Client: My target is a Streptomyces GNAT family acetyltransferase: MRADADLPRLVWELRTREAVVGYLEALDGDSVWVCHIGVDPQYRGRGYATRLLQAVLAFRADAPIGLAAAPFPSWREPGLTHDGLRAWYVRHGFHPEPRREDPYRMIRLPASC

My starting binder is a nanobody, numbered sequentially along its chain: QVQLVESGGGLVQAEGSLRLSCLVSGDVPGFNTMGWYRQAPGKQREFVARILDPLLLVYADSVRGRFTISKDNSKKTLYLQMGSLQPEDTAVYYCRLDASRVYWGQGTQVTVSS

Co-folded model of the target and the binder:
Amino acid sequence: MRADADLPRLVWELRTREAVVGYLEALDGDSVWVCHIGVDPQYRGRGYATRLLQAVLAFRADAPIGLAAAPFPSWREPGLTHDGLRAWYVRHGFHPEPRREDPYRMIRLPASC
Amino acid sequence: QVQLVESGGGLVQAEGSLRLSCLVSGDVPGFNTMGWYRQAPGKQREFVARILDPLLLVYADSVRGRFTISKDNSKKTLYLQMGSLQPEDTAVYYCRLDASRVYWGQGTQVTVSS
Repeated sequence: MRADADLPRLVWELRTREAVVGYLEALDGDSVWVCHIGVDPQYRGRGYATRLLQAVLAFRADAPIGLAAAPFPSWREPGLTHDGLRAWYVRHGFHPEPRREDPYRMIRLPASC
Repeated sequence: QVQLVESGGGLVQAEGSLRLSCLVSGDVPGFNTMGWYRQAPGKQREFVARILDPLLLVYADSVRGRFTISKDNSKKTLYLQMGSLQPEDTAVYYCRLDASRVYWGQGTQVTVSS
């Protein structure tokens, strides 16, 4: 876990003309930690969570990106089961990297030549 | 040749508003994204906002809800509407264009007095 007091916090917003319908929140340091991904339940099933994840992956293609593969408590999370959520992250290049204090930790390493 | 020219900076009182503009000159083929960075005296340049496409925006949390990034493709201009300005927002603001390469503007000074 990074100390979040010293790292820039960035928020990706996915919006329609009049409303924010999804967001991703991350701490941006030497590596990136995704704190939250959420999509408004009314807008689920349209690939919006995937667009948010792909955006942060592209933003820091040069750096490790970590997260915990567990359902976020927000109503804006993807709505997948724990196993489905892990599978979804694996499809996007994440792999398990469990720690004693963070058993659901996953990481996407930057591409190597 | 691509050039970015910022304008709209100035001196404003706390809680005031400003709108920054960044005019893109030259041809920028293909996919690109644009954003704003800022640098306060004695500090490193920091991210402010970026627009990836009309539906996908990124903000530093410190400006979220106060600043709005937008783009007018017909005018080739990127905007940053800044509201509820505070002295901590004082900085030189830079426009950035990410295309086949990265382009930066020369910056525009924003000074917020208390």

Where do they meet?

Consultant: Along a target strand, Arg9 to Arg15, and at nearby helix residues, including Arg51 and Phe59. The binder's CDR2 pairs with that strand: Leu55, Leu57 and Tyr59 form backbone hydrogen bonds with target Arg15, Glu13 and Val11, and framework Asp61 adds one with Arg9. Binder Leu56 and Val58 rest on target Leu14 and Trp12, while binder Asp53 makes a salt bridge with Arg51. All structures and outcomes here are computed, not measured.

Client: Each step substitutes binder residues in the best design so far. Would you keep or drop Leu57 to Pro with Val58 to Ile?

Consultant: Drop it; predicted binding suffers badly. No reliable pose emerges. Proline lacks an amide hydrogen, so it probably disrupts the backbone pairing with target Glu13.

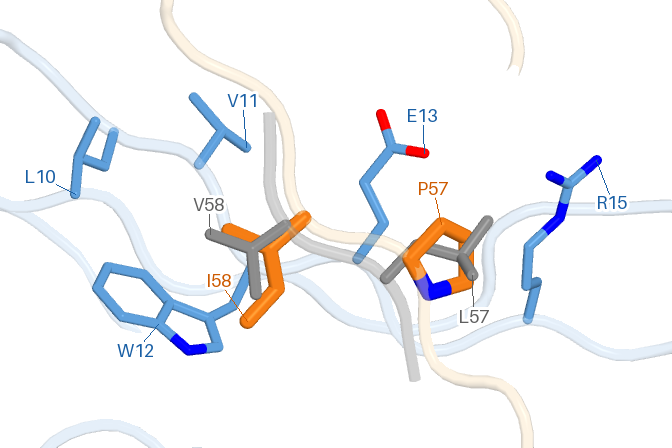
Leu57 to Pro and Val58 to Ile, overlaid on the earlier pose near target Trp12 and Glu13, with old side chains gray, new ones orange and target residues blue. Dashes in these pictures mark polar contacts in a single prediction; the description keeps to bonds found in a majority of the models.

Client: Does Leu56 to Trp with Val58 to Leu push affinity up or down?

Consultant: Far down, in the prediction. The complex becomes uncertain. Tryptophan may be too bulky beside target Leu14, though either substitution could be responsible.

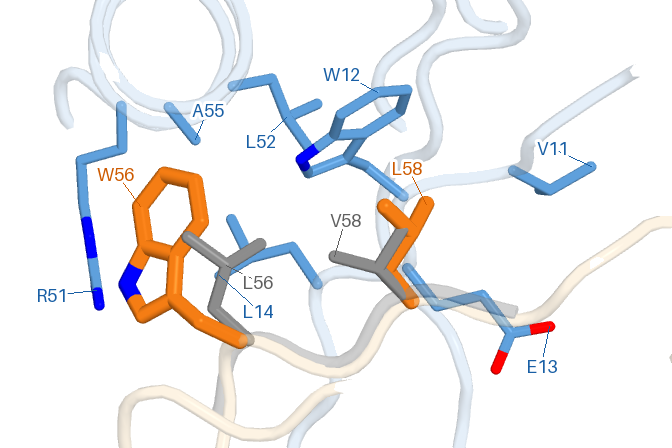
Leu56 to Trp and Val58 to Leu, overlaid on the earlier pose near target Trp12 and Leu14.

Client: Tyr59 to Val: stronger or weaker?

Consultant: Stronger, as modelled, so it carries forward. Valine keeps the backbone bond to target Val11 and gives up tyrosine's contact with Glu13, which binder Leu57 now touches. Valine's beta-branched shape may suit the extended strand.

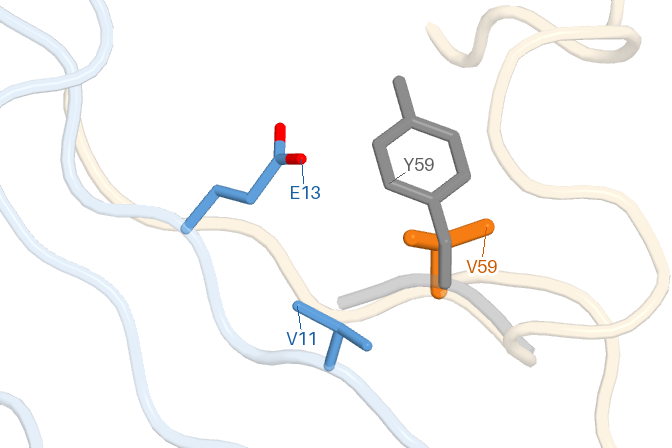
Tyr59 to Val beside target Val11 and Glu13.

Client: My budget only covers improvements. Does Arg50 to Phe with Leu57 to Ile qualify?

Consultant: It qualifies; predicted binding rises, and both stay. Binder Arg50 only grazes target Phe59, and its replacement finds no lasting contact. Ile57 keeps the hold on target Glu13 and adds Arg15. Binder Leu52, Leu56 and Val58 also gain hydrophobic contacts, but neither substitution can take sole credit.

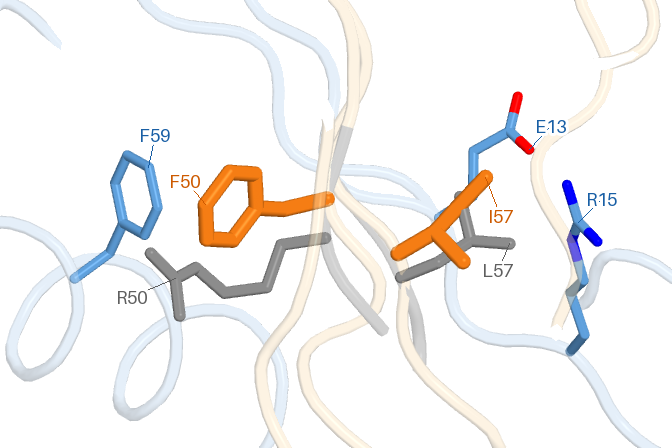
Arg50 to Phe and Leu57 to Ile with target Glu13, Arg15 and Phe59.

Client: Claim: returning Val59 to Tyr beats the best design so far. Agree?

Consultant: Disagree; it is predicted to bind worse. Tyrosine regains target Glu13, but binder Ile57 stops packing there and Val58 loses target Phe59. The ring seems to gain its contact at its neighbours' expense.

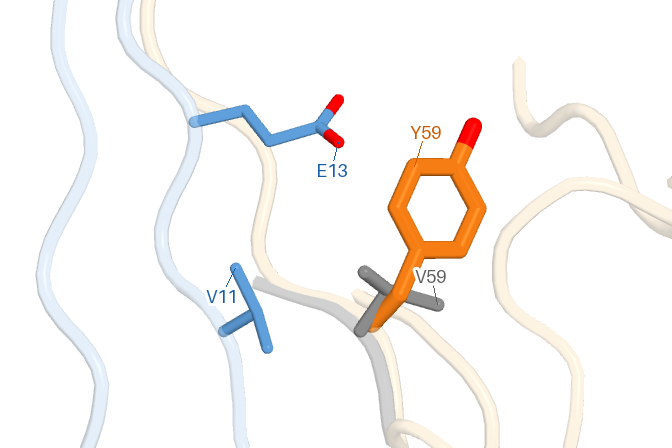
Val59 to Tyr beside target Val11 and Glu13.

Client: Keep or drop Leu55 to Pro with Leu56 to Asp?

Consultant: Drop it; computed binding falls sharply, with no dependable pose. Proline could distort the backbone that bonds to target Arg15, and aspartate puts charge where leucine meets nonpolar Leu14 and Ala55.

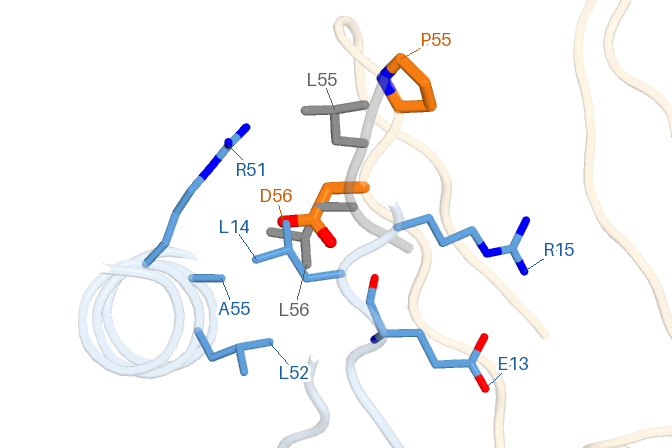
Leu55 to Pro and Leu56 to Asp, overlaid on the earlier pose near target Leu14 and Arg15.

Client: Does Leu55 to Ser with Leu56 to Phe move affinity up or down?

Consultant: Steeply down, by prediction. The binder's placement is unresolved. Phenylalanine stays hydrophobic, so the space by target Leu14 may demand leucine's shape, although the serine clouds that reading.

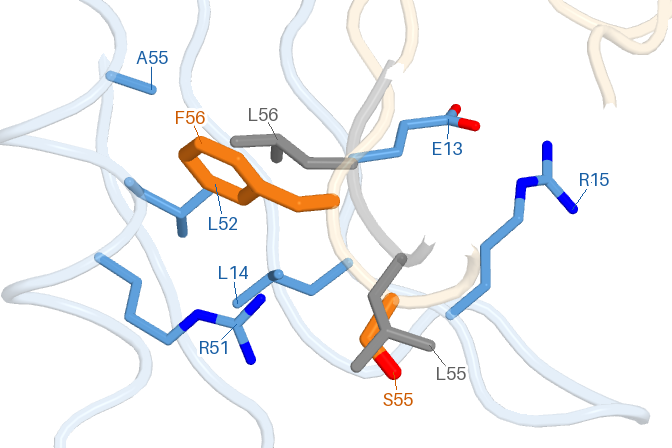
Leu55 to Ser and Leu56 to Phe near target Leu14, Arg15 and Ala55.

Client: Stronger or weaker with Ile57 to Tyr and Val59 to Phe?

Consultant: Neither; predicted binding is about equal, so Ile57 and Val59 stay. Both backbone bonds survive. Tyr57 packs on target Arg15 but no longer Glu13, while the new phenylalanine touches both. Binder Val58 loses target Phe59, so gains and losses may cancel.

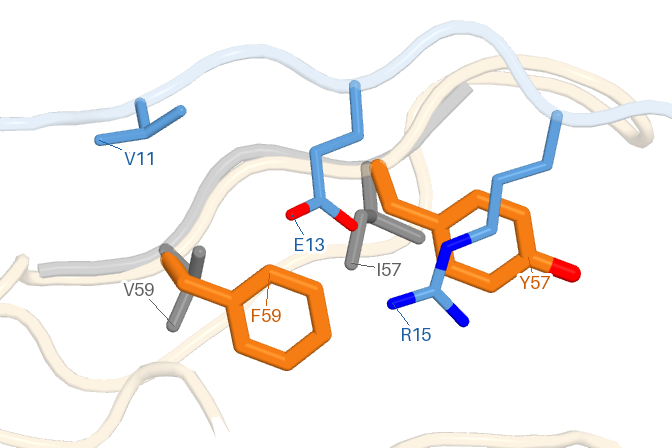
Ile57 to Tyr and Val59 to Phe with target Val11, Glu13 and Arg15.

Client: Does Asp53 to Glu with Leu55 to Asp earn a place in my budget?

Consultant: It does; modelled binding improves, and both carry forward. Glu53 preserves the salt bridge to target Arg51, and Asp55 adds another while keeping the backbone bond to Arg15. Two carboxylates around that positive arginine plausibly outweigh the packing lost at binder Leu52, Leu56 and Ile57.

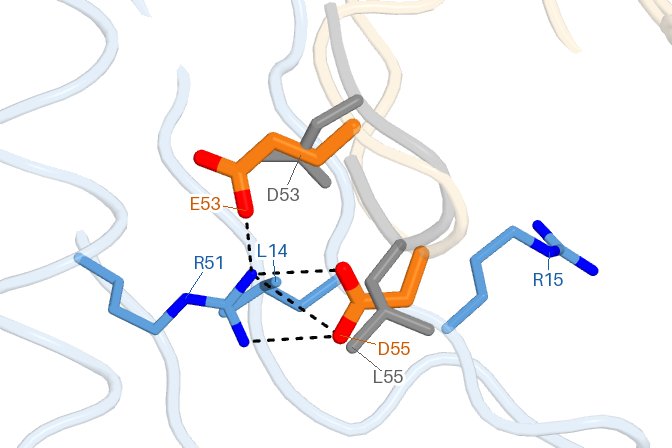
Asp53 to Glu and Leu55 to Asp with target Arg15 and Arg51.

Client: I claim Leu56 to Ser makes a better binder. Do you agree?

Consultant: No; it is expected to bind far worse. This substitution alone leaves no trustworthy pose. Small, polar serine presumably cannot replace leucine's hydrophobic packing on target Leu14.

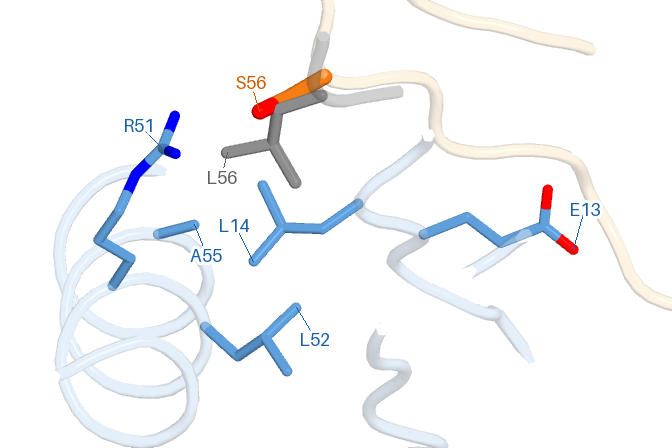
Leu56 to Ser, overlaid on the earlier pose near target Leu14.

Client: Would you keep Glu53 to Asp with Val58 to Leu?

Consultant: Drop it; predicted binding suffers. Asp53 still bridges to target Arg51, and Leu58 touches the same Leu10, Trp12 and Phe59 as valine. Binder Phe47 loses target Phe59 while Ile57 gains Arg15, so the contacts offer no clear explanation.

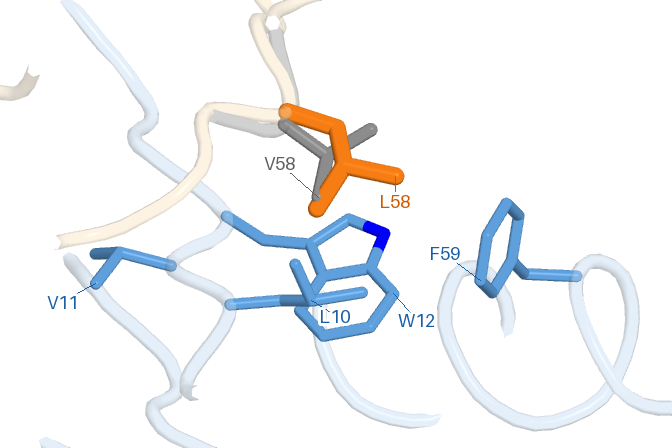
Val58 to Leu among target Leu10, Trp12 and Phe59.

Client: Which way does Asp55 to Ser with Val59 to Ile push affinity?

Consultant: Neither way, the prediction suggests, so neither is adopted. Serine trades the salt bridge with target Arg51 for a hydrogen bond, and isoleucine keeps the backbone bond to Val11. Packing returns at binder Leu52, Leu56 and Ile57, perhaps compensating.

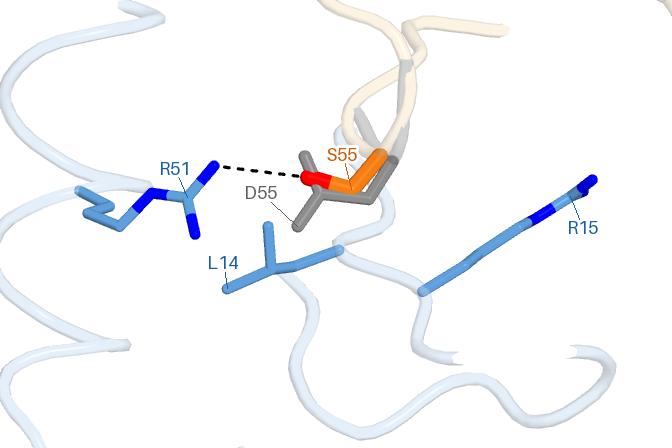
Asp55 to Ser near target Arg15 and Arg51.

Client: Asp55 to Tyr with Val58 to Ala: stronger or weaker?

Consultant: Much weaker, as computed, with no convincing pose. Tyrosine removes a charge partner for target Arg51, and alanine is probably too small to cover Leu10, Trp12 and Phe59. Either could matter.

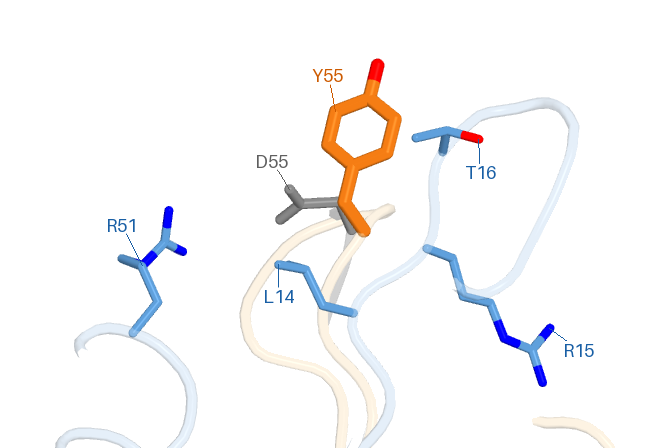
Asp55 to Tyr near target Arg15 and Arg51.

Client: Does Val58 to Ile qualify as an improvement?

Consultant: It doesn't; predicted binding is flat, so valine stays. Isoleucine meets the same target Leu10, Trp12 and Phe59, apparently a fair swap between beta-branched hydrophobes. Its tolerance here also points to proline as the problem in the first step.

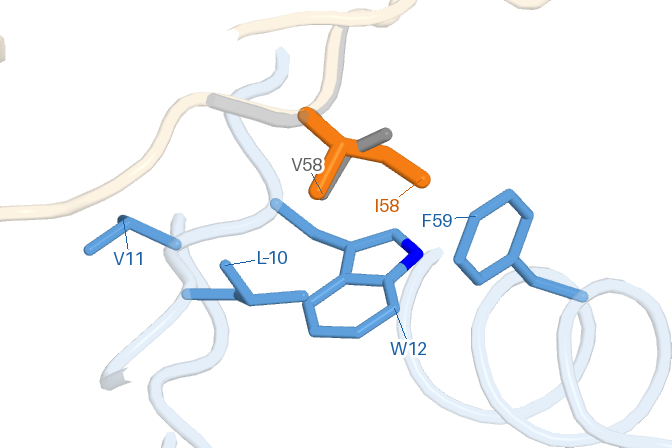
Val58 to Ile among target Leu10, Trp12 and Phe59.

Client: Claim: Glu53 to Ile with Val59 to Gly beats the best design so far. Agree or disagree?

Consultant: Disagree; modelled binding is far worse. Ile53 only brushes target Arg51, with no salt bridge. Gly59 keeps the backbone bond to target Val11, but its flexibility may loosen the strand. Their shares can't be separated.

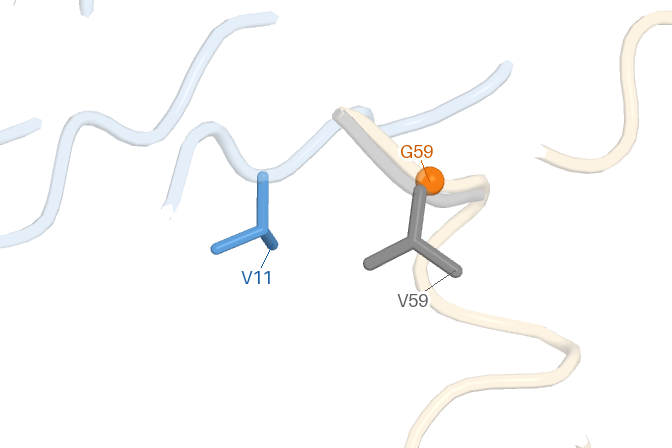
Val59 to Gly opposite target Val11.

Client: Keep or drop Glu53 to Tyr with Asp55 to Leu?

Consultant: Drop it; predicted binding falls heavily, and no settled pose appears. Both acidic partners of target Arg51 are gone. Earlier designs dock with Leu55, which suggests tyrosine at 53 is the greater problem.

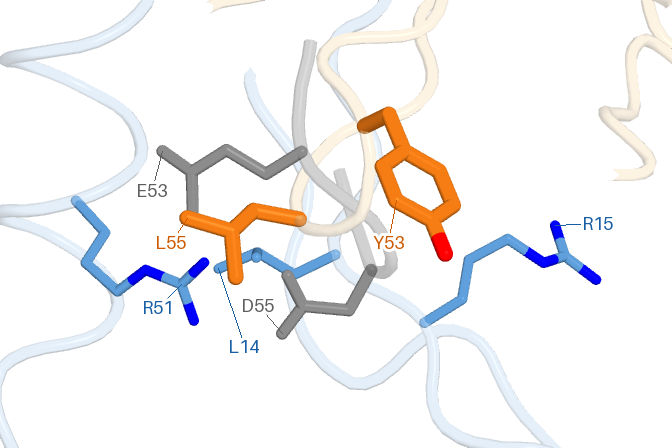
Glu53 to Tyr and Asp55 to Leu, overlaid on the earlier pose near target Arg51.

Client: Up or down for Asp55 to Ile with Ile57 to His?

Consultant: Down, in the prediction. Backbone bonds to target Arg15 and Glu13 persist, but Ile55 packs against Leu14 and Arg51 instead of forming a salt bridge. New contacts elsewhere, including binder Arg64 with target Glu25, seem not to compensate. Histidine may contribute too.

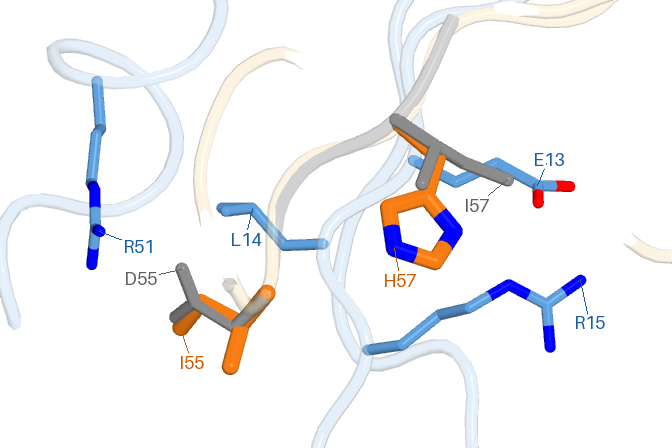
Asp55 to Ile and Ile57 to His with target Glu13, Leu14, Arg15 and Arg51.

Client: Is Ile57 to Ser with Val58 to Thr stronger or weaker?

Consultant: Far weaker, as modelled. Ser57 still bonds to target Glu13, while Thr58 loses target Phe59 and hydrogen-bonds to Val11's backbone. Binder Val59 and Asp61 lose their backbone bonds, and Arg64 loses its salt bridge to Glu13. The polar pair seems to unzip that end of the strand.

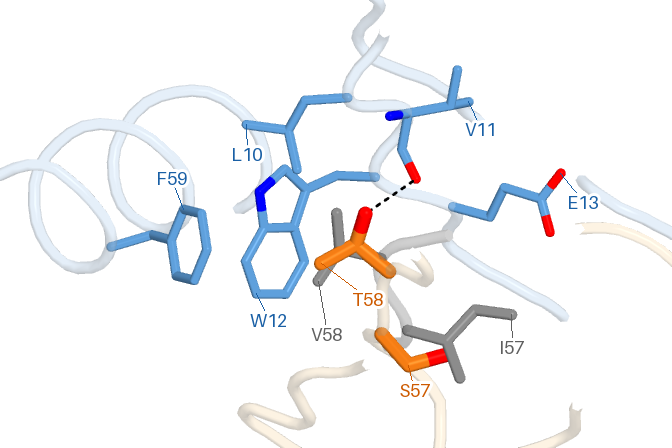
Ile57 to Ser and Val58 to Thr with target Val11, Glu13 and Phe59.

Client: Which design is best overall?

Consultant: The one combining Arg50 to Phe, Asp53 to Glu, Leu55 to Asp, Leu57 to Ile and Tyr59 to Val. It has a confidently modelled interface and is predicted to bind far better than the start: QVQLVESGGGLVQAEGSLRLSCLVSGDVPGFNTMGWYRQAPGKQREFVAFILEPDLIVVADSVRGRFTISKDNSKKTLYLQMGSLQPEDTAVYYCRLDASRVYWGQGTQVTVSS

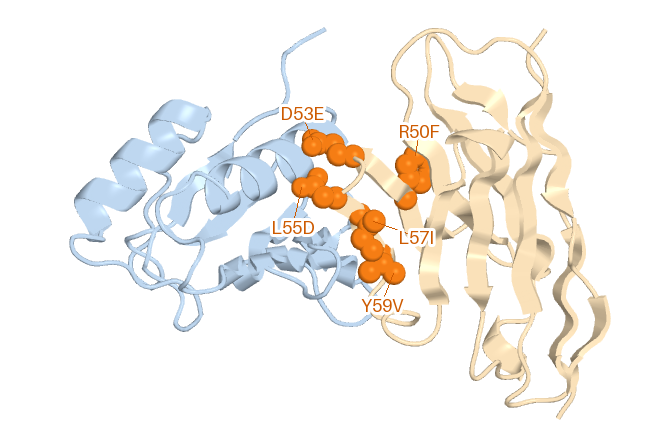
The final complex, with the target pale blue, the binder pale orange and substituted side chains as orange spheres.

Client: What does this target want from a binder?

Consultant: The predictions favor an unbroken strand, with binder positions 55, 57, 59 and 61 bonding to the backbone of target Arg15, Glu13, Val11 and Arg9. Isoleucine suits 57, and valine beats tyrosine at 59, although aromatics at both together are tolerated.

They favor Leu56 against target Leu14, and valine or isoleucine at 58 against Leu10, Trp12 and Phe59. Target Arg51 is best met by an acid at 53 and aspartate at 55, with serine a possible alternative at 55. In the binder's framework, Phe47 adds hydrophobic packing and Arg64 pairs with target Glu13.

They argue against replacing Leu56. On the evidence of paired substitutions only, they also warn against proline or glycine in the strand, alanine or a polar residue at 58, and losing the negative charge at 53.